# Designing a minibinder for a Heimdallarchaeum prefoldin subunit

The starting design is a 72-residue minibinder that lies along the strands of a prefoldin subunit from Heimdallarchaeum and leans against a neighbouring helix.

Target: MSSPGKLTPEQEKDVQRYYELRQSLDSIRINIQQYEIMKHDSSNALKVVDELDNSTVIYRSTGPILFQSDVETVKKSLTDELERIEVHLSSLQKREKNILNSLKEIQERLKI

Starting binder: MRYILIIEENGGSKVLGKDLTEEEAVEAYIDYLKREYGEPDEEDVEELKDELREIFKKGTTAKISPEKLIKN

Predicted starting complex, target first:
């Protein structure tokens, strides 16, 4: 219970926690956006490679290294990569949901 | 001879170009390097292009030093 225009010590803790959770939420959403871009790009790459003749030469770049590869190797690599991206994205989305629930609970306690 | 280039970007893979001639592949990769490491002197760009032409012709793995692309 608070007086109009003044917060109790418990409410001040809730406000501080709210801002901390908002910062965490912003960080997680940036990471989700990054993984969604990775998923889009890698999915598109797999789609392109799936249409290639198996004899097509593919060049890949990893850091400062440019190397020759083949269709079969690249298909497997991209498939494995997409699987890992999905695992990370699912984990981040679960964390986002948990933070949103915590924020909702604080908002209800503060009646705002 | 037609080339396809796939780069690693932020832990994922991105098609830089497909159905490229040798010169198109060289130019595409140079543009990528400029985005990643900044714009080098003209002499350094021409040297890097020559290295890339050799890599594509020989079909070999090569390490490209980013030091040529970073301005001091």
């Amino acid at each position: 219970m608070s007086s109009p225009g003044k917060l109790t010590p418990e409410q001040e803790k809730d406000v501080q926690r709210y801002y901390e959770l908002r910062q965490s939420l912003d960080s997680i959403r940036i990471n989700i956006q990054q993984y969604e871009i990775m998923k889009h790009d890698s999915s598109n790459a797999l789609k392109v490679v799936d249409e290639l003749d198996n004899s097509t030469v593919i060049y890949r770049s990893t850091g400062p290294i440019l190397f020759q590869s083949d269709v079969e190797t690249v298909k497997k690599s991209l498939t494995d990569e997409l699987e890992r991206i999905e695992v990370h994205l699912s984990s981040l989305q679960k964390r986002e949901k948990n933070i949103l629930n915590s924020l909702k609970e604080i908002q209800e306690r503060l009646k705002i | 001879m037609r080339y396809i280039l796939i780069i690693e970007e932020n832990g994922g893979s991105k098609v830089l170009g497909k159905d490229l001639t040798e010169e198109e592949a060289v130019e595409a990769y140079i543009d990528y390097l400029k985005r990643e490491y900044g714009e080098p002197d003209e002499e350094d760009v021409e040297e890097l292009k020559d290295e890339l032409r050799e890599i594509f012709k020989k079909g070999t793995t090569a390490k490209i030093s980013p030091e040529k692309l970073i301005k001091n």

The binder's first strand pairs with the backbone of target Y59 and S61, while a loop pairs with target P64 and L66. Its second strand meets the target helix carrying D41, S42, A45 and V48.

All structures and outcomes here are computed predictions, with no laboratory measurement behind them. Each trial edits the incumbent, the best binder so far.

## Trial 1

Problem: Binder loop residue A62 pairs with target L66's backbone. Does A62->G weaken predicted binding?

Solution: No, it looks unaffected, and the edit is set aside. Glycine keeps the pairing, suggesting that the methyl group matters little.

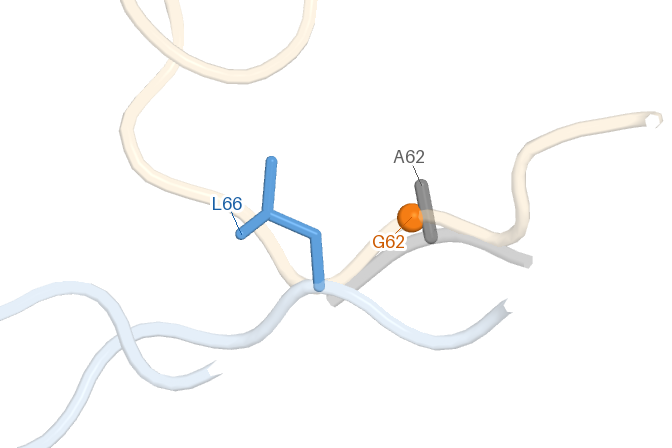
A62->G beside target L66, with old side chains gray, new ones orange and target residues blue. These views use one predicted model apiece and draw its polar contacts as dashes; the text follows the consensus of the predictions, so the two can differ.

## Trial 2

Problem: Binder I4, in the first strand, touches target L52; helical Y29 hydrogen-bonds to target S61; loop residues T61 and A62 meet target F67 and L66. Does I4->L/Y29->F/T61->S/A62->G weaken the modelled interaction?

Solution: No, it tightens, making this the incumbent. L4 reaches target V48, L52 and I58 and adds a backbone bond to target V57. F29 keeps its packing without the hydrogen bond, binder S61 bonds to target Q68's backbone, and G62 stays paired. Fuller hydrophobic packing may help, though no edit earns sole credit.

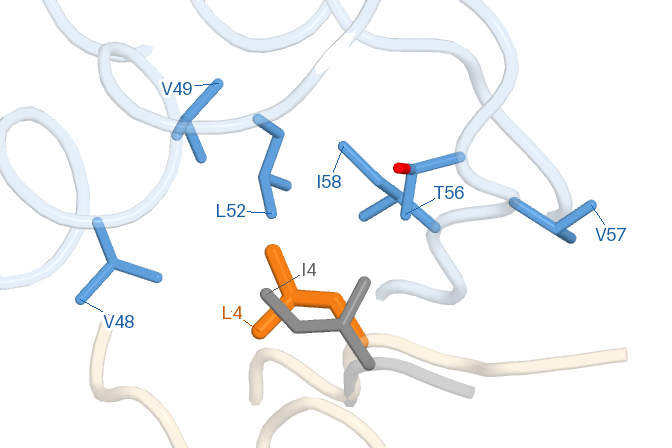
I4->L among target V48, L52, V57 and I58.

## Trial 3

Problem: Binder loop residues T60 and G62 bond through their backbones to target Y59 and L66. Does T60->N/G62->A weaken or strengthen predicted binding?

Solution: It weakens it, so the incumbent stays. N60 loses its bond, while A62 remains paired. Since alanine and glycine were interchangeable earlier, N60 is the likelier cause.

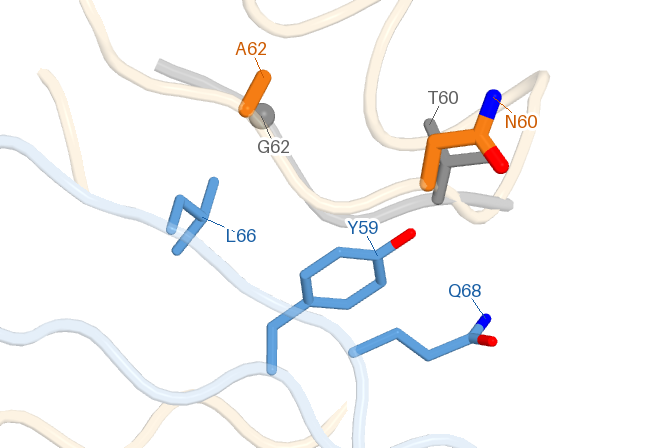
T60->N/G62->A near target Y59, L66 and Q68.

## Trial 4

Problem: Binder loop residue N10 grazes target I37 and M38. Does the N10->M variant weaken or strengthen the computed association?

Solution: It does neither and is dropped. Methionine only brushes target M38, probably too peripherally to bury much hydrophobic surface.

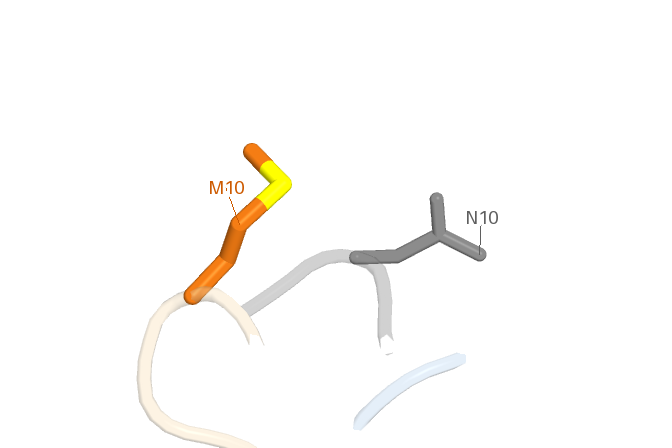
N10->M, with the old binder overlaid on the new pose and no target residue close enough to draw.

## Trial 5

Problem: Binder S13, in the second strand, hydrogen-bonds to target S42, R60 and E81; loop residue P40 has no lasting contact. Does S13->P/P40->A weaken predicted binding?

Solution: No, it looks unchanged, and the incumbent stays. P13 rests against target D41, S42 and A45, while A40 remains clear. Proline's packing may offset the lost hydrogen bonds.

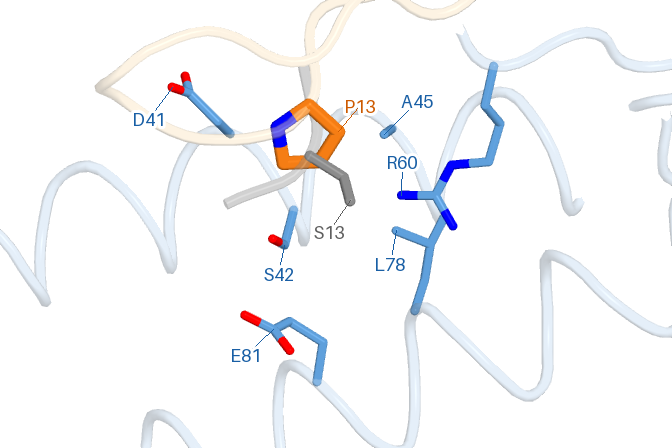
S13->P among target D41, S42, A45, R60 and E81.

## Trial 6

Problem: Binder L4 contacts target V48, L52 and I58, and F29 lies against target S61 and L66. Does L4->I/F29->Y weaken the modelled interaction?

Solution: Yes, and both reversions are dropped. Y29 regains its bond to target S61, but I4 loses target V48, I58 and the V57 pairing. Isoleucine's branch near the backbone may fit poorly, although the edits are not separated.

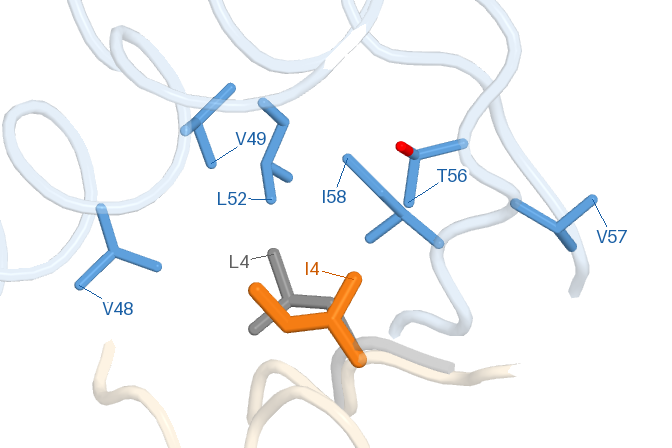
L4->I among target V48, L52, V57 and I58.

## Trial 7

Problem: Binder loop residue G59 makes a backbone hydrogen bond to target Q68. Does G59->Q weaken or strengthen predicted binding?

Solution: It strengthens it, and Q59 is carried forward. Glutamine gives up that bond and only skims target V57, Y59 and Q68. The benefit may be indirect: binder R2 now pairs with target V57, and binder F56 meets target L66.

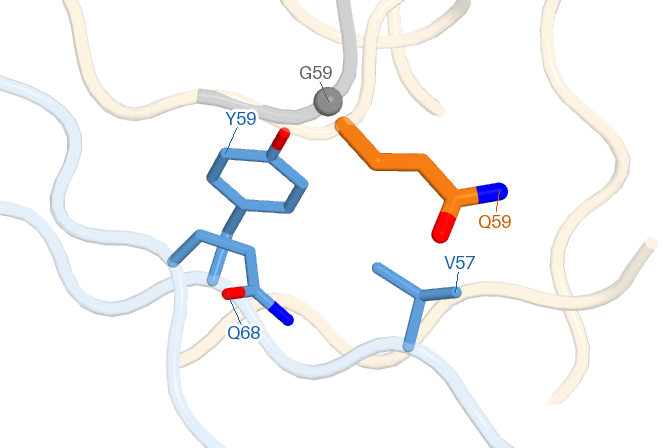
G59->Q beside target V57, Y59 and Q68.

## Trial 8

Problem: Entering the binder's second strand, G11 and G12 graze target M38 and E81, S13 bonds to target S42, R60 and E81, and K14 touches target D41. Does G11->N/G12->V/S13->D/K14->Y weaken or strengthen the computed association?

Solution: It weakens it greatly and is discarded. N11 brushes target E81, V12 presses against target M38 and E81, and Y14 keeps target D41. D13 forms a salt bridge with target R60 but loses target S42 and sits near target E81, so charge repulsion may contribute.

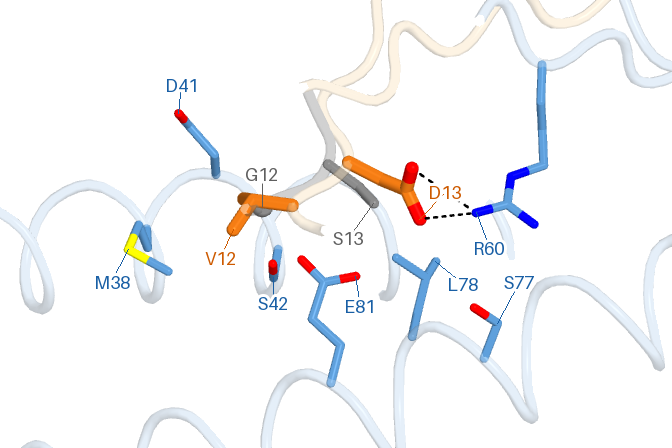
G12->V/S13->D near target M38, S42, R60 and E81.

## Trial 9

Problem: Binder F56, in the second helix, lies against target Y59 and L66, and T60 bonds to that tyrosine. Does F56->W/T60->V weaken predicted binding?

Solution: Yes, so the incumbent stays. Both replacements keep those contacts, but backbone bonds from binder R2 and I55 to target V57 and Y59 disappear. The bulkier ring or the lost hydroxyl may shift the surroundings.

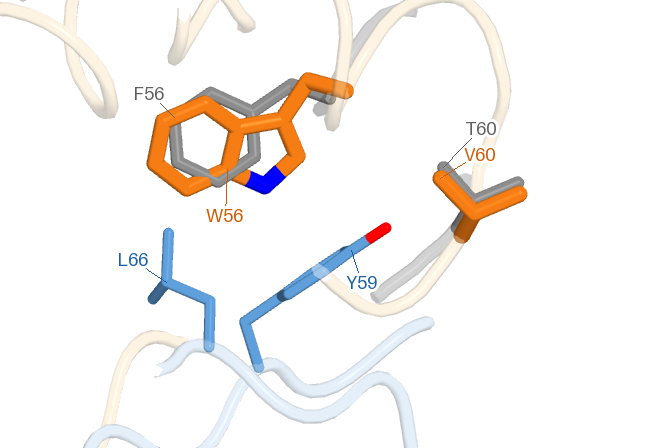
F56->W/T60->V against target Y59 and L66.

## Trial 10

Problem: Binder strand residue Y3 covers target V57 and Y59; N10 and G12 skim target M38; the binder's helical L52 brushes target L66. Does Y3->W/N10->D/G12->E/L52->A weaken the modelled interaction?

Solution: Yes, and the set is dropped. W3 and D10 keep similar contacts, A52 loses touch, and E12 meets target M38 close to target D41. Repulsion between the acids is one possible cause.

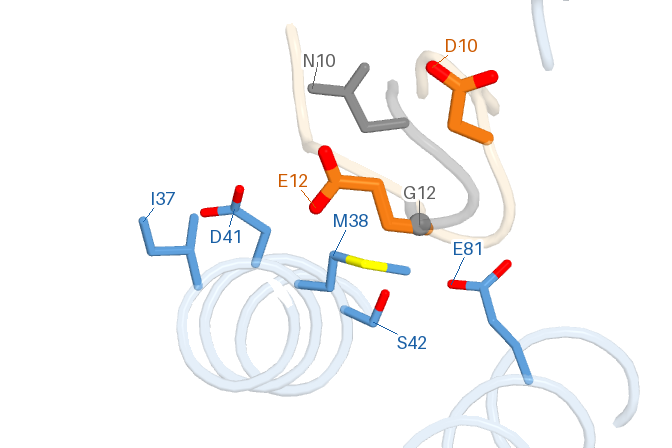
N10->D/G12->E near target M38, D41 and E81.

## Trial 11

Problem: Binder L4 nestles among target V48, L52 and I58. Does L4->M weaken or strengthen predicted binding?

Solution: Neither; it holds steady, and leucine stays. Methionine keeps these contacts and adds target V49, while binder V15 loses target V48. A flexible hydrophobic chain apparently serves equally well.

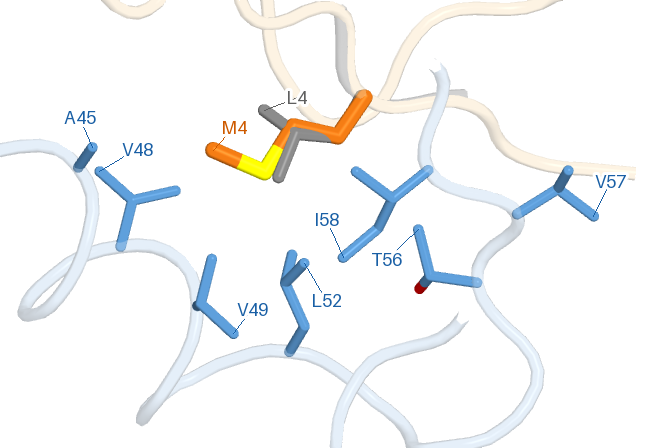
L4->M among target V48, V49, L52 and I58.

## Trial 12

Problem: Binder loop residue G11 lightly contacts target M38 and E81; Y37, in the first helix, grazes target G63 and P64. Does G11->N/Y37->A weaken or strengthen the computed association?

Solution: It weakens it and is not kept. N11 additionally brushes target I85, and A37 loses contact. Such faint contacts do not clearly explain the result.

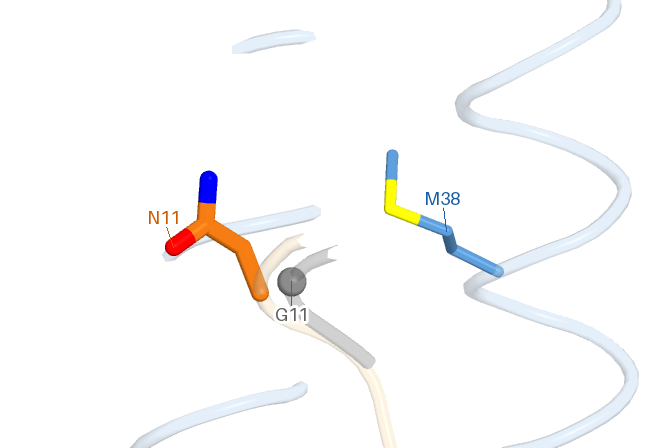
G11->N beside target M38.

## Trial 13

Problem: Binder strand residue E8 bonds to target S61 and T62, and S13 to target S42, R60 and E81. Binder G12 and L52 skim target M38 and L66, respectively. Does E8->L/G12->M/S13->L/L52->A weaken predicted binding?

Solution: Yes, severely, and the incumbent stays. L8 and M12 merely graze target R60 and D41, L13 meets target A45, and A52 makes no lasting contact. Losing hydrogen bonds on both strands probably contributes.

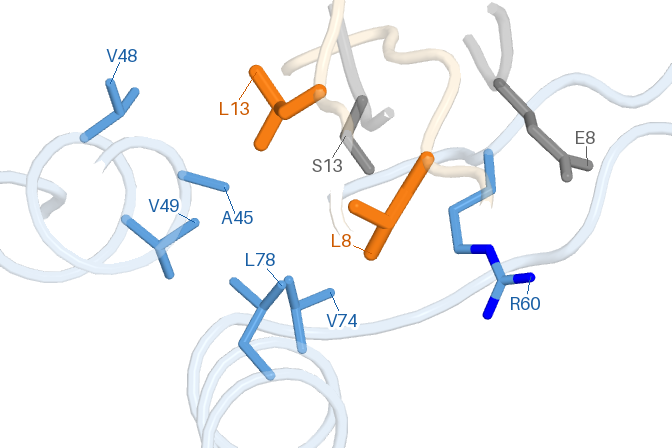
E8->L/S13->L near target A45, R60 and L78, with the old binder overlaid on the new pose.

## Trial 14

Problem: Binder V15, in the second strand, touches target A45 and V48, and G62 pairs with target L66. Does V15->I/G62->Y weaken the modelled interaction?

Solution: Yes, so neither edit is kept. Both positions retain their contacts, but binder L4 loses target V48 and binder I55 loses target L66. Added bulk may displace these neighbours.

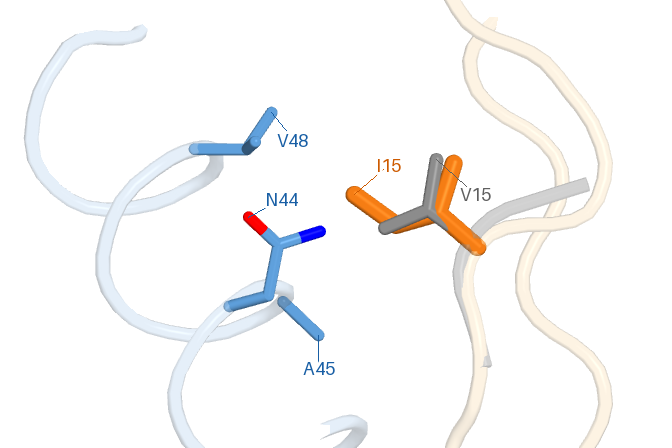
V15->I against target N44, A45 and V48.

## Trial 15

Problem: Binder L4 spans target V48, L52 and I58. Does L4->V weaken or strengthen predicted binding?

Solution: It weakens it, and leucine stays. Valine keeps the backbone pairing and target L52 and I58 but misses target V48. It is probably too short to fill this patch.

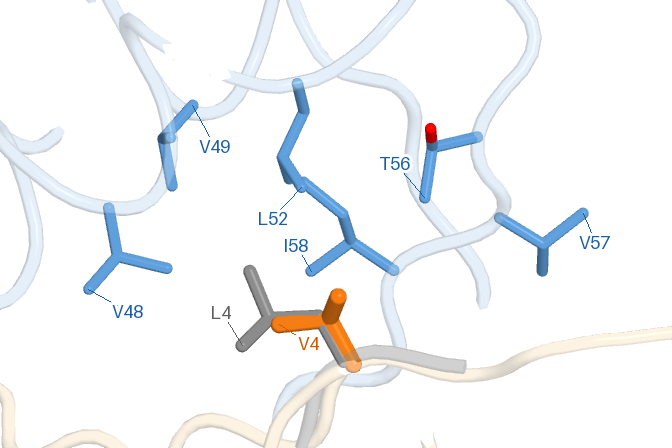
L4->V among target V48, L52 and I58.

## Trial 16

Problem: Binder strand residue L5 rests on target Y59; K58, in the second helix, has no stable contact. Does L5->I/K58->N weaken or strengthen the computed association?

Solution: It strengthens it, giving a new incumbent. I5 only grazes target Y59, and N58 stays clear. Binder E8 gains a salt bridge with target R60, but so do several losing variants, leaving the improvement unexplained by contacts.

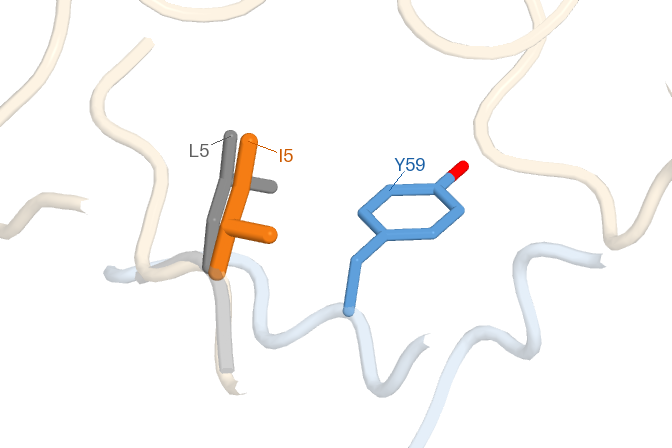
L5->I beside target Y59.

## Trial 17

Problem: Binder loop residue K63 lies against target I65. Does K63->E weaken predicted binding?

Solution: No, it looks unaffected, and lysine stays. Glutamate touches target P64 and I65. Both are uncharged, which may be why reversing the charge matters little.

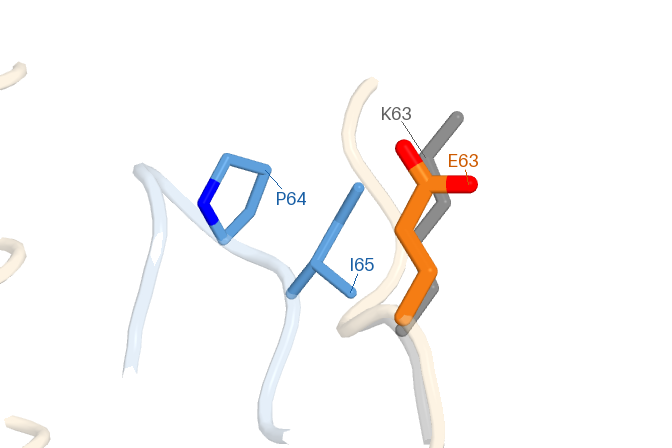
K63->E beside target P64 and I65.

## Trial 18

Problem: Binder N10 brushes target M38, and F56 contacts target Y59 and L66. Does N10->G/F56->Y weaken the modelled interaction?

Solution: No, it is essentially unaffected, and the incumbent stays. The contacts persist, suggesting that tyrosine's ring does the same job as phenylalanine's.

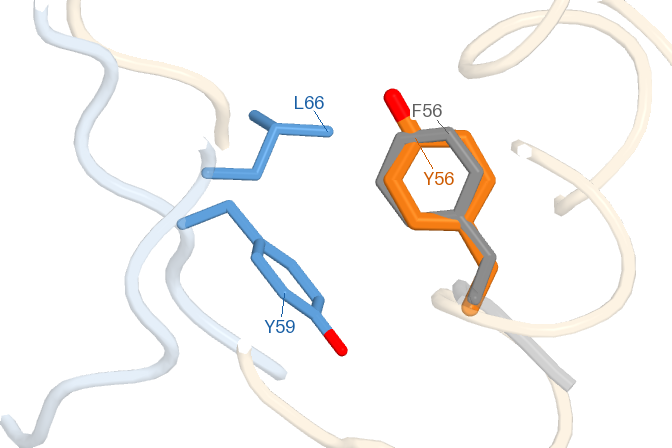
F56->Y against target Y59 and L66.

## Trial 19

Problem: Binder I6, in the first strand, pairs with target Y59 and S61. Does I6->L weaken or strengthen predicted binding?

Solution: Neither; it holds steady, and isoleucine stays. Leucine preserves both backbone pairings, which seem to matter more here than side-chain branching.

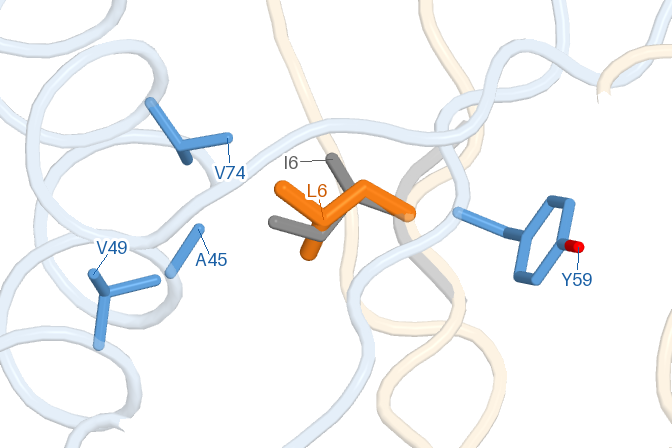
I6->L near target A45, V49, Y59 and V74.

## What this target wants

The best design comes from trial 16 and carries I4->L/L5->I/Y29->F/K58->N/G59->Q/T61->S/A62->G. It is predicted to bind far better than the start, with a confidently modelled interface.

Final binder: MRYLIIIEENGGSKVLGKDLTEEEAVEAFIDYLKREYGEPDEEDVEELKDELREIFKNQTSGKISPEKLIKN

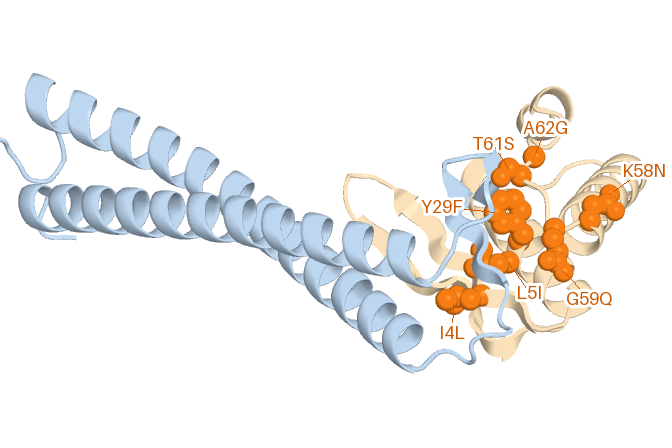
The final complex, with the target pale blue, the binder pale orange and side chains that differ from the start as orange spheres.

The predictions favor backbone pairing along two stretches: binder positions 2, 4, 6 and 8 with target V57, Y59 and S61, and binder positions 62 and 64 with target L66 and P64.

At binder position 4, they favor leucine or methionine over valine, and probably isoleucine, against target V48, L52 and I58. Aromatic rings at binder positions 3, 29 and 56 cover target V57, Y59 and L66, and glutamine beats glycine at binder position 59. Against the target's helices, binder V15 supplies packing and binder S13 supplies hydrogen bonds, though proline is tolerated in place of that serine.

The remaining cautions come from combined edits and are less certain. The predictions favor a binder that keeps T60 and avoids acids at positions 12 and 13, near target D41 and E81. They also disfavor replacing binder E8 and S13 together with leucines, and adding bulk at binder positions 11 and 12 or at 15 and 62 together.